Designing a minibinder against acyl carrier protein

The target was acyl carrier protein from Alphaproteobacteria.

Target sequence: MASVKEIVLGAIKDINEDLDMEQFANPTDETPLYGDESELDSLSLVMLVGETEARINDEFDKAIVIASEKAMSMRNSPFRSIGALVEFIEGELAEA

Starting binder sequence: MRRRRRSRRSRRREIRSIVELAIEIVFEIIEVRDDLSIDEVIEIVEDIMDEFIEYARRLGDDYLLRILRTIPRFLIFFVLEHYRERQ

Here is the predicted structure of the unmutated complex.
């Protein structure tokens, strides 16, 4: 069973085959994902989140929603960094 | 035997183009209309995305379908931010 972080990193790696962004070559929890410190555009974020959601739900046999009203309204966006996204997904899986 | 890796990458680019078209159609409608309620904006997004989702269903393309099911939620939030800024 893959971890949440492994799944997120896998989705990023696959999307980056098309984007070739340097920030994702050697990613860490602190790697910017979306926002002022990242050049990832909104369409790419949508594609990444959709792929990640599908993989997470398949791996854990769940039906969580990553792009949710909760996620969009958080003061500290879960889309800001890889670590933030992983923490958000882990939280959603624990509540499901 | 099959070029699985290149097919997957080419397919991702095709899917990205479809998604981009859907988003552009929604924003074009919304930018020219200043008389829409929030409920009407949501309905427009859902109607447009439902057509793309039905297209993916008819193709039997599970990957495209998964991506397209995510987009309306993101798109609704981006569109509502646009409308709040105008109000």
């Amino acid at each position: 069973m893959a971890s949440v972080k492994e799944i997120v990193l896998g989705a990023i790696k696959d999307i980056n085959e098309d984007l070739d962004m340097e920030q994702f070559a050697n990613p860490t929890d602190e790697t910017p994902l979306y926002g002022d410190e990242s050049e990832l555009d909104s369409l790419s974020l949508v594609m990444l989140v959709g792929e990640t959601e599908a993989r997470i739900n398949d791996e854990f046999d769940k039906a969580i929603v990553i792009a949710s009203e909760k996620a969009m309204s958080m003061r500290n966006s879960p889309f800001r960094s890889i670590g933030a996204l992983v923490e958000f997904i882990e939280g959603e899986l624990a509540e499901a | 035997m099959r070029r699985r890796r290149r097919s997957r990458r080419s397919r991702r680019r095709e899917i990205r183009s479809i998604v981009e078209l859907a988003i552009e159609i929604v924003f074009e409608i919304i930018e020219v209309r200043d008389d829409l309620s929030i409920d009407e904006v949501i309905e427009i997004v859902e109607d447009i995305m439902d057509e793309f989702i039905e297209y993916a269903r008819r193709l039997g393309d599970d990957y495209l379908l998964r991506i397209l099911r995510t987009i309306p939620r993101f798109l609704i939030f981006f569109v509502l931010e646009h409308y709040r800024e105008r109000q």

Every structure and outcome here was computed, by comparing predicted interfaces, and none was measured.

The first mutant changed the starting binder, our initial template, by Arg5Ser, Arg12Gln, Arg16Lys and Arg66Tyr. These arginines had formed salt bridges to the target: Arg5 with Glu17, Arg12 with Glu17 and Asp18, Arg16 with Asp41, and Arg66 with Asp58. On the matter of these changes, predicted binding suffered. The complex could not be placed reliably. Removing positive charge opposite an acidic surface was a plausible cause.

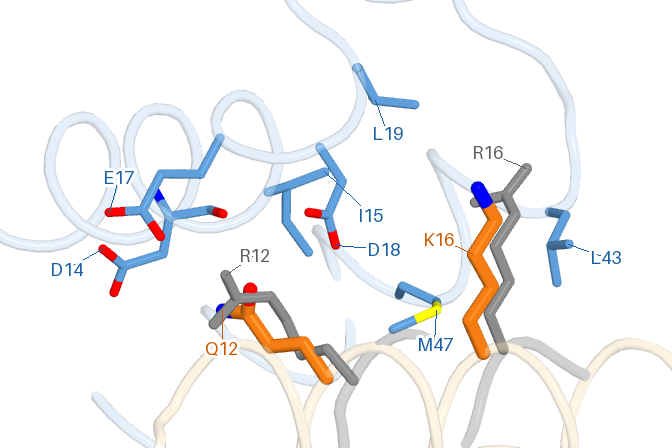
Arg12Gln and Arg16Lys near target Asp14, Glu17, Asp18 and Leu43, with old side chains gray, new ones orange and target residues blue. These views use one predicted model apiece and draw its polar contacts as dashes; the text counts only contacts that most of the models share.

Next came Phe74Tyr. Binder Phe74 had nestled among target Leu45, Val46, Val49, Ala67, Met72 and Phe79. The model indicated impaired binding and gave no dependable arrangement. Tyrosine adds only a hydroxyl, which this nonpolar pocket probably could not accommodate.

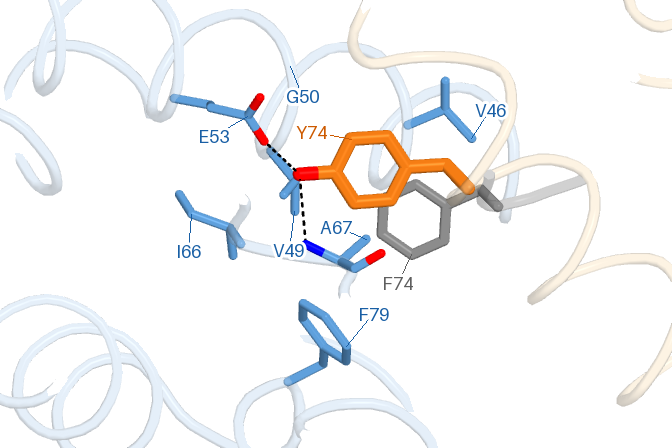
Phe74Tyr beside target Val46, Val49, Ala67 and Phe79.

Another mutant combined Arg12Tyr, Arg16Lys, Phe74Gln and Phe77His. The arginines had faced target carboxylates, Phe74 had filled the pocket, and Phe77 had rested on target Met72. This binder was expected to bind far less avidly than the template. Its position was uncertain, and lost charge and lost hydrophobic packing may both have mattered.

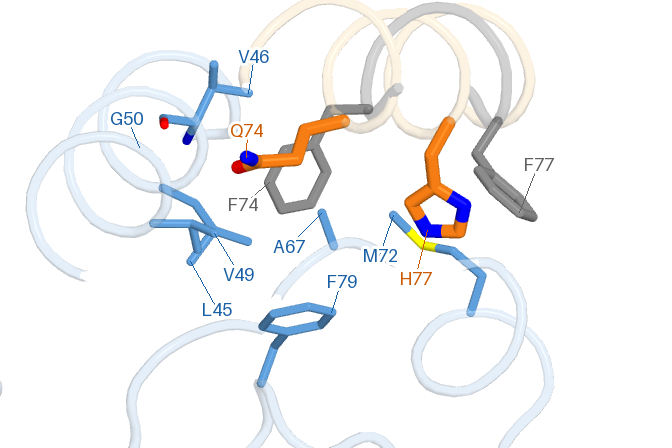
Phe74Gln and Phe77His near target Val46, Met72 and Phe79.

Ser10Gly, Arg12Asn, Val19Ala and Ile71Leu were made together. Ser10 had lacked a steady partner, Arg12 had engaged target Asp14, Glu17 and Asp18, Val19 had touched Leu43 and Met47, and Ile71 had touched Val46. Predicted binding after these changes was stronger, and this mutant became the template. Asn12 hydrogen-bonded to target Asp18 and met Met47, while Ala19 kept Leu43 and Leu71 kept Val46. Binder Ile67 and Thr70 gained packing on target Met47 and Val46, respectively, although Arg66 lost its salt bridge. The helices may have settled more snugly, but no single change could be credited.

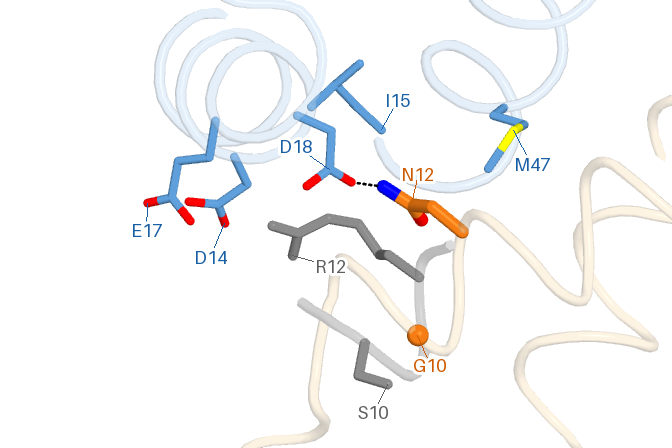
Arg12Asn and Ser10Gly, with target Asp14, Glu17, Asp18 and Met47.

Arg73Phe replaced a side chain lying against target Ala67, Ser68 and Met72. Carrying it, the binder formed a weaker predicted interaction than the template did. The ring kept the same neighbors, and binder Arg8 lost touch with target Asp14. The local contacts did not explain the decline, though losing a positive charge may have contributed.

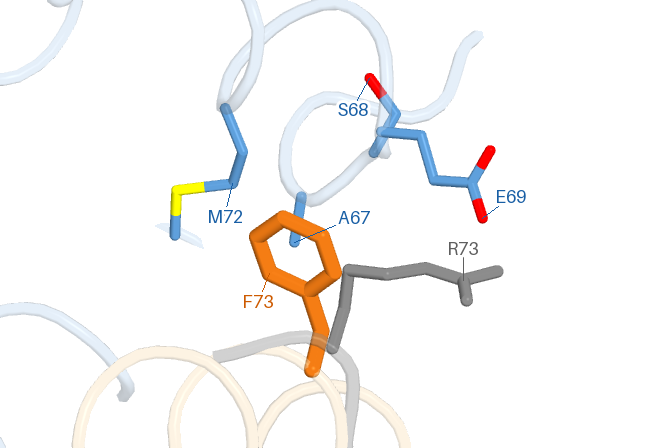
Arg73Phe beside target Ala67, Ser68, Glu69 and Met72.

Phe78Met altered a residue that had leaned on target Ser42. Here, computed binding suffered. Methionine only grazed Ser42, suggesting that in this template it covered the spot less well than the ring.

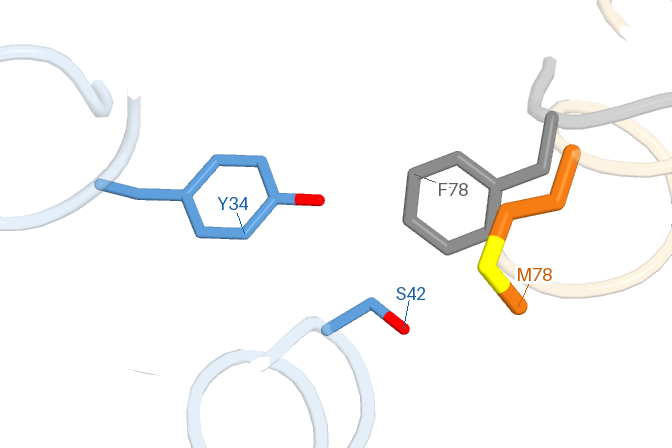
Phe78Met near target Tyr34 and Ser42.

The next mutant carried Asn12Glu, Arg16His, Phe74His and Phe78Gln. Asn12 had bonded to target Asp18, Arg16 had engaged Asp41, Leu43 and Ser44, and the phenylalanines had covered the pocket and Ser42. The model indicated severely impaired binding, without a trustworthy complex. Likely liabilities included an acid facing acids, a lost salt bridge and a polar ring in the pocket.

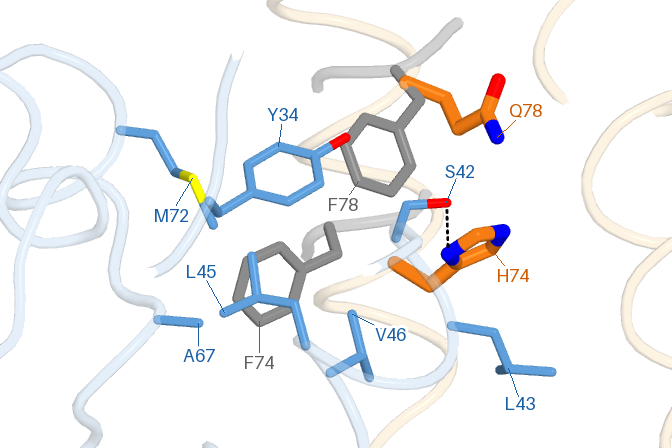
Phe74His and Phe78Gln near target Ser42, Leu45, Val46 and Met72.

Arg66Ile changed a residue whose remaining contact was with target Ala54. This binder was expected to bind more avidly than the template, and it took over that role. Ile66 packed against both Gly50 and Ala54. Such small residues leave the target helix exposed, and a compact hydrophobic side chain probably covered it better than an arginine with no salt bridge.

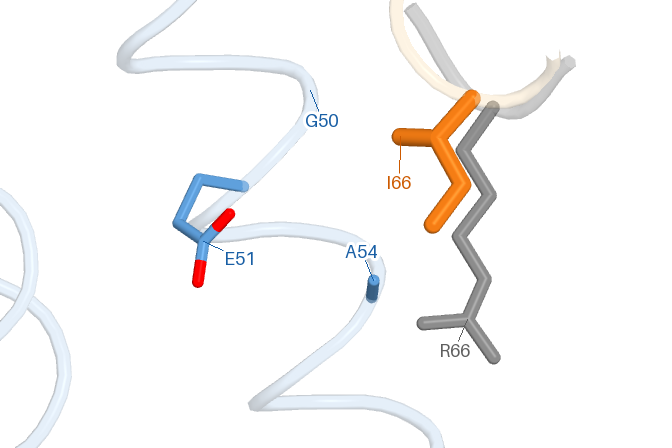
Arg66Ile beside target Gly50, Glu51 and Ala54.

Phe74Leu exchanged the pocket's aromatic occupant for an aliphatic one. Predicted binding after this change was much weaker. Leu74 kept most of the pocket contacts but no longer reached target Met72. Binder Phe78 picked up target Tyr34, while binder Asn12 and Glu20 lost their holds on Asp18 and Leu43. Hydrophobicity alone seemed insufficient: the pocket apparently needed the ring's size and shape.

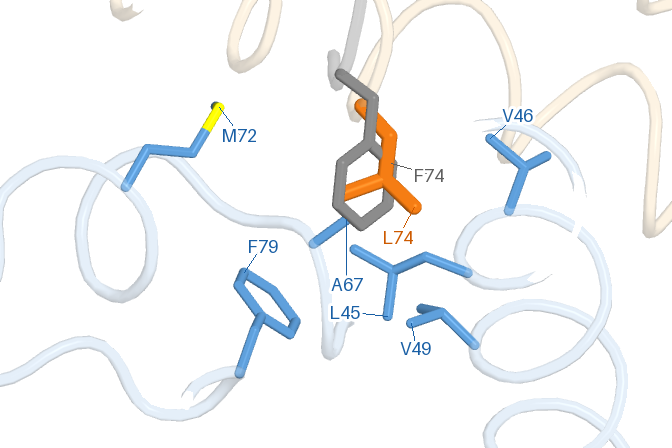
Phe74Leu among target Leu45, Val46, Val49, Ala67, Met72 and Phe79.

Arg8Ile, Arg9Lys, Leu71Val and Arg73Gln followed. The original residues had touched target Asp14, Asp18, Val46 and Ala67, respectively, with Arg8 also close to the like charge of target Arg55. Carrying these changes, the binder formed a far weaker predicted interaction, of uncertain geometry. Reduced positive charge and a shorter side chain at 71 may have outweighed any relief from repulsion.

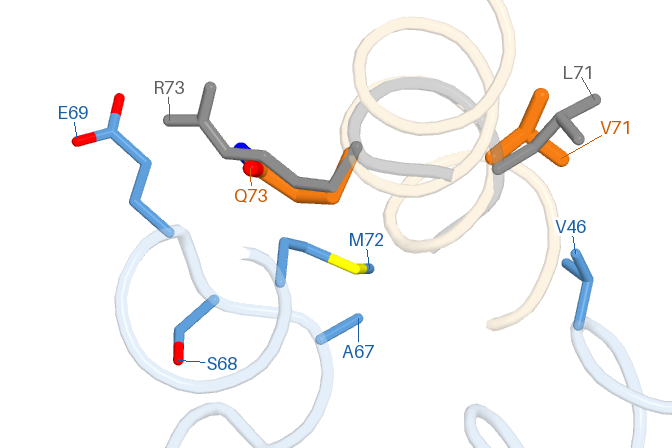
Arg73Gln and Leu71Val near target Val46, Ala67 and Met72.

Then came Asn12Leu, Glu20Gln, Leu71Phe and Arg73Lys, at positions that had contacted target Asp18, Leu43, Val46 and Ala67, in that order. With this set, computed binding suffered badly, and no reliable docking emerged. Leucine could not supply asparagine's hydrogen bond, and phenylalanine may have crowded target Val46.

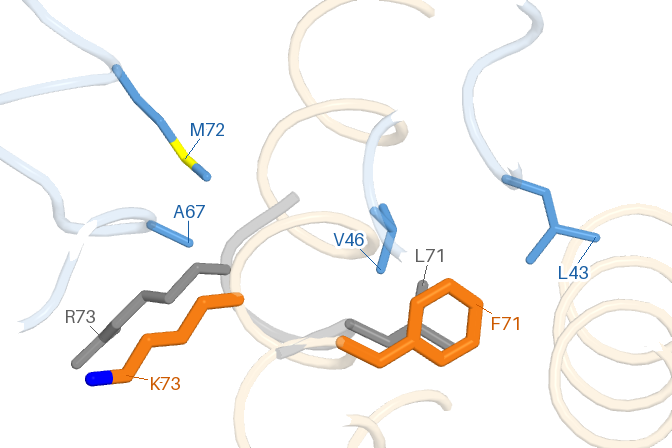
Arg73Lys and Leu71Phe near target Leu43, Val46, Ala67 and Met72.

Asn12Asp, Glu20Gln, Phe74Leu and Phe77Ile altered the residues meeting target Asp18, Leu43, the pocket and Met72. The model indicated greatly impaired binding and left the binder's placement unresolved. Phe74Leu had already been costly alone, and Asp12 probably added repulsion from target Asp18.

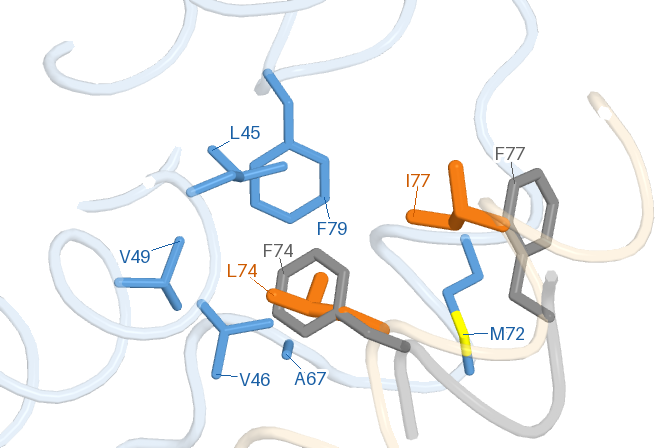
Phe74Leu and Phe77Ile near target Val46, Val49, Met72 and Phe79.

A further mutant combined Arg9Lys, Arg16Tyr, Tyr63Gln and Phe74Arg. Arg9 had touched target Asp18, Arg16 had paired with Asp41, Tyr63 had brushed Ile15, Met47 and Glu51, and Phe74 had occupied the pocket. This binder was expected to bind much less avidly than the template. No credible complex was obtained, perhaps because burying a charge in a nonpolar pocket is costly.

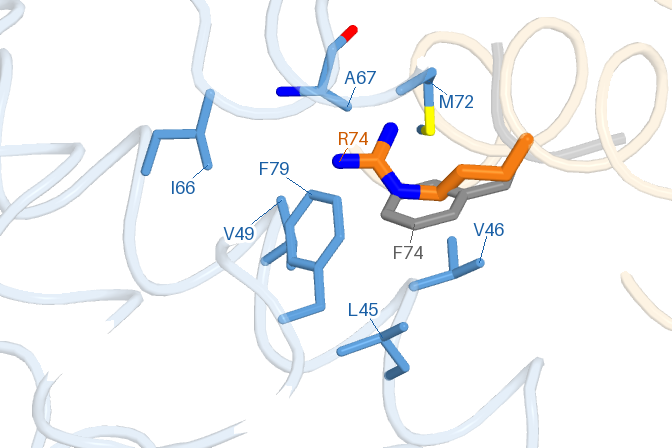
Phe74Arg, overlaid on the template's pose, among target Leu45, Val46, Val49, Met72 and Phe79.

Arg16Gln, Ala19Ser, Phe74Met and Phe78Leu changed residues contacting target Asp41, Leu43, the pocket and Ser42, respectively. Predicted binding afterward was far weaker, and the pose was doubtful. Glutamine could not form the salt bridge, and flexible methionine may have filled the pocket poorly.

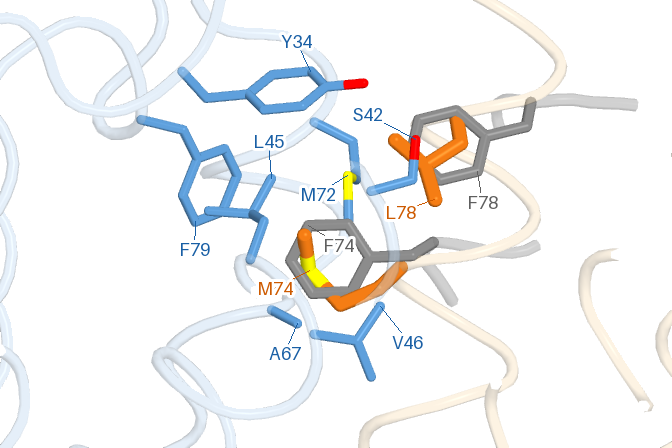
Phe74Met and Phe78Leu near target Ser42, Val46, Met72 and Phe79.

Asn12Arg, Ile15Ala, Phe77Leu and Phe78Met were combined next. Asn12 had met target Asp18 and Met47, Ile15 had skimmed Met47, Phe77 had touched Met72, and Phe78 had touched Ser42. Carrying these changes, the binder formed a far stronger predicted interaction and became the template. Arg12 bridged to target Glu17 and Asp18, hydrogen-bonded to the Asp14 backbone and packed on Met47. Ala15 had no steady partner, while Leu77 and Met78 kept their predecessors' contacts. Binder Tyr63 now packed on target Met47 and Glu51, possibly using room freed by Ala15. The restored salt bridges were a plausible contributor, but were not tested in isolation. Phe78Met had been unfavorable alone, so its effect either depended on context or was outweighed.

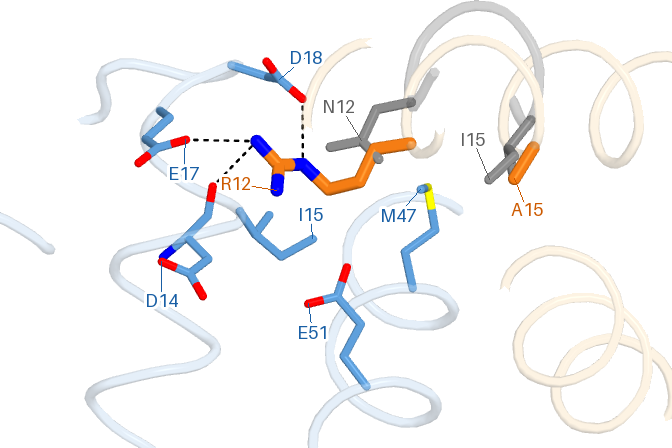
Asn12Arg and Ile15Ala near target Asp14, Glu17, Asp18, Met47 and Glu51.

Leu80Ile changed a residue with no steady target contact. In this case, predicted binding was essentially unaffected, and the template was retained. Ile80 also stayed clear of the target, which probably explained the result, although binder Arg8 gained a salt bridge to target Glu17.

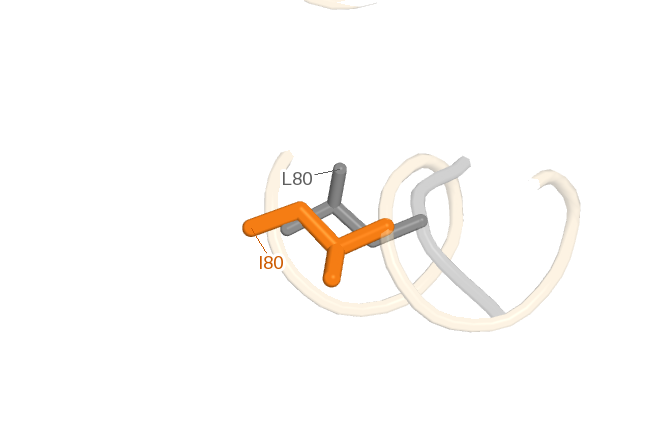
Leu80Ile, with no target residue near enough to be drawn.

The best design was therefore the last template, with a confidently modelled interface and far better predicted binding than the start. It carried Ser10Gly, Ile15Ala, Val19Ala, Arg66Ile, Ile71Leu, Phe77Leu and Phe78Met, with position 12 back at arginine.

Final binder sequence: MRRRRRSRRGRRREARSIAELAIEIVFEIIEVRDDLSIDEVIEIVEDIMDEFIEYARRLGDDYLLIILRTLPRFLILMVLEHYRERQ

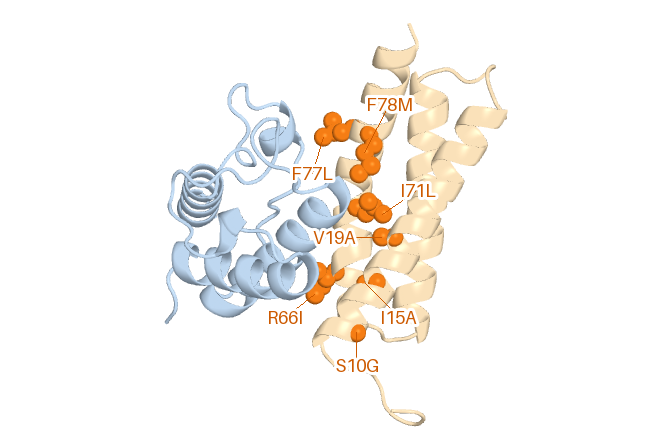
The final complex, with the target pale blue, the binder pale orange and side chains that differ from the start as orange spheres.

For this target, the predictions favored phenylalanine at binder position 74, seated in the pocket around target Val46, Val49, Met72 and Phe79. Both tyrosine and leucine fared worse there, as did every combination that replaced it. They favored arginines at binder positions 9, 12 and 16, facing target Glu17, Asp18 and Asp41, although that evidence came from combined changes and asparagine was workable at 12. They also favored isoleucine at 66 over target Gly50 and Ala54, and arginine over phenylalanine at 73. The best design completed the interface with small residues at 15 and 19, tyrosine at 63, and nonpolar side chains at 67, 71, 77 and 78. The predictions argued against polar or undersized residues in the pocket and, less directly, against acids or loss of positive charge opposite the target's carboxylates.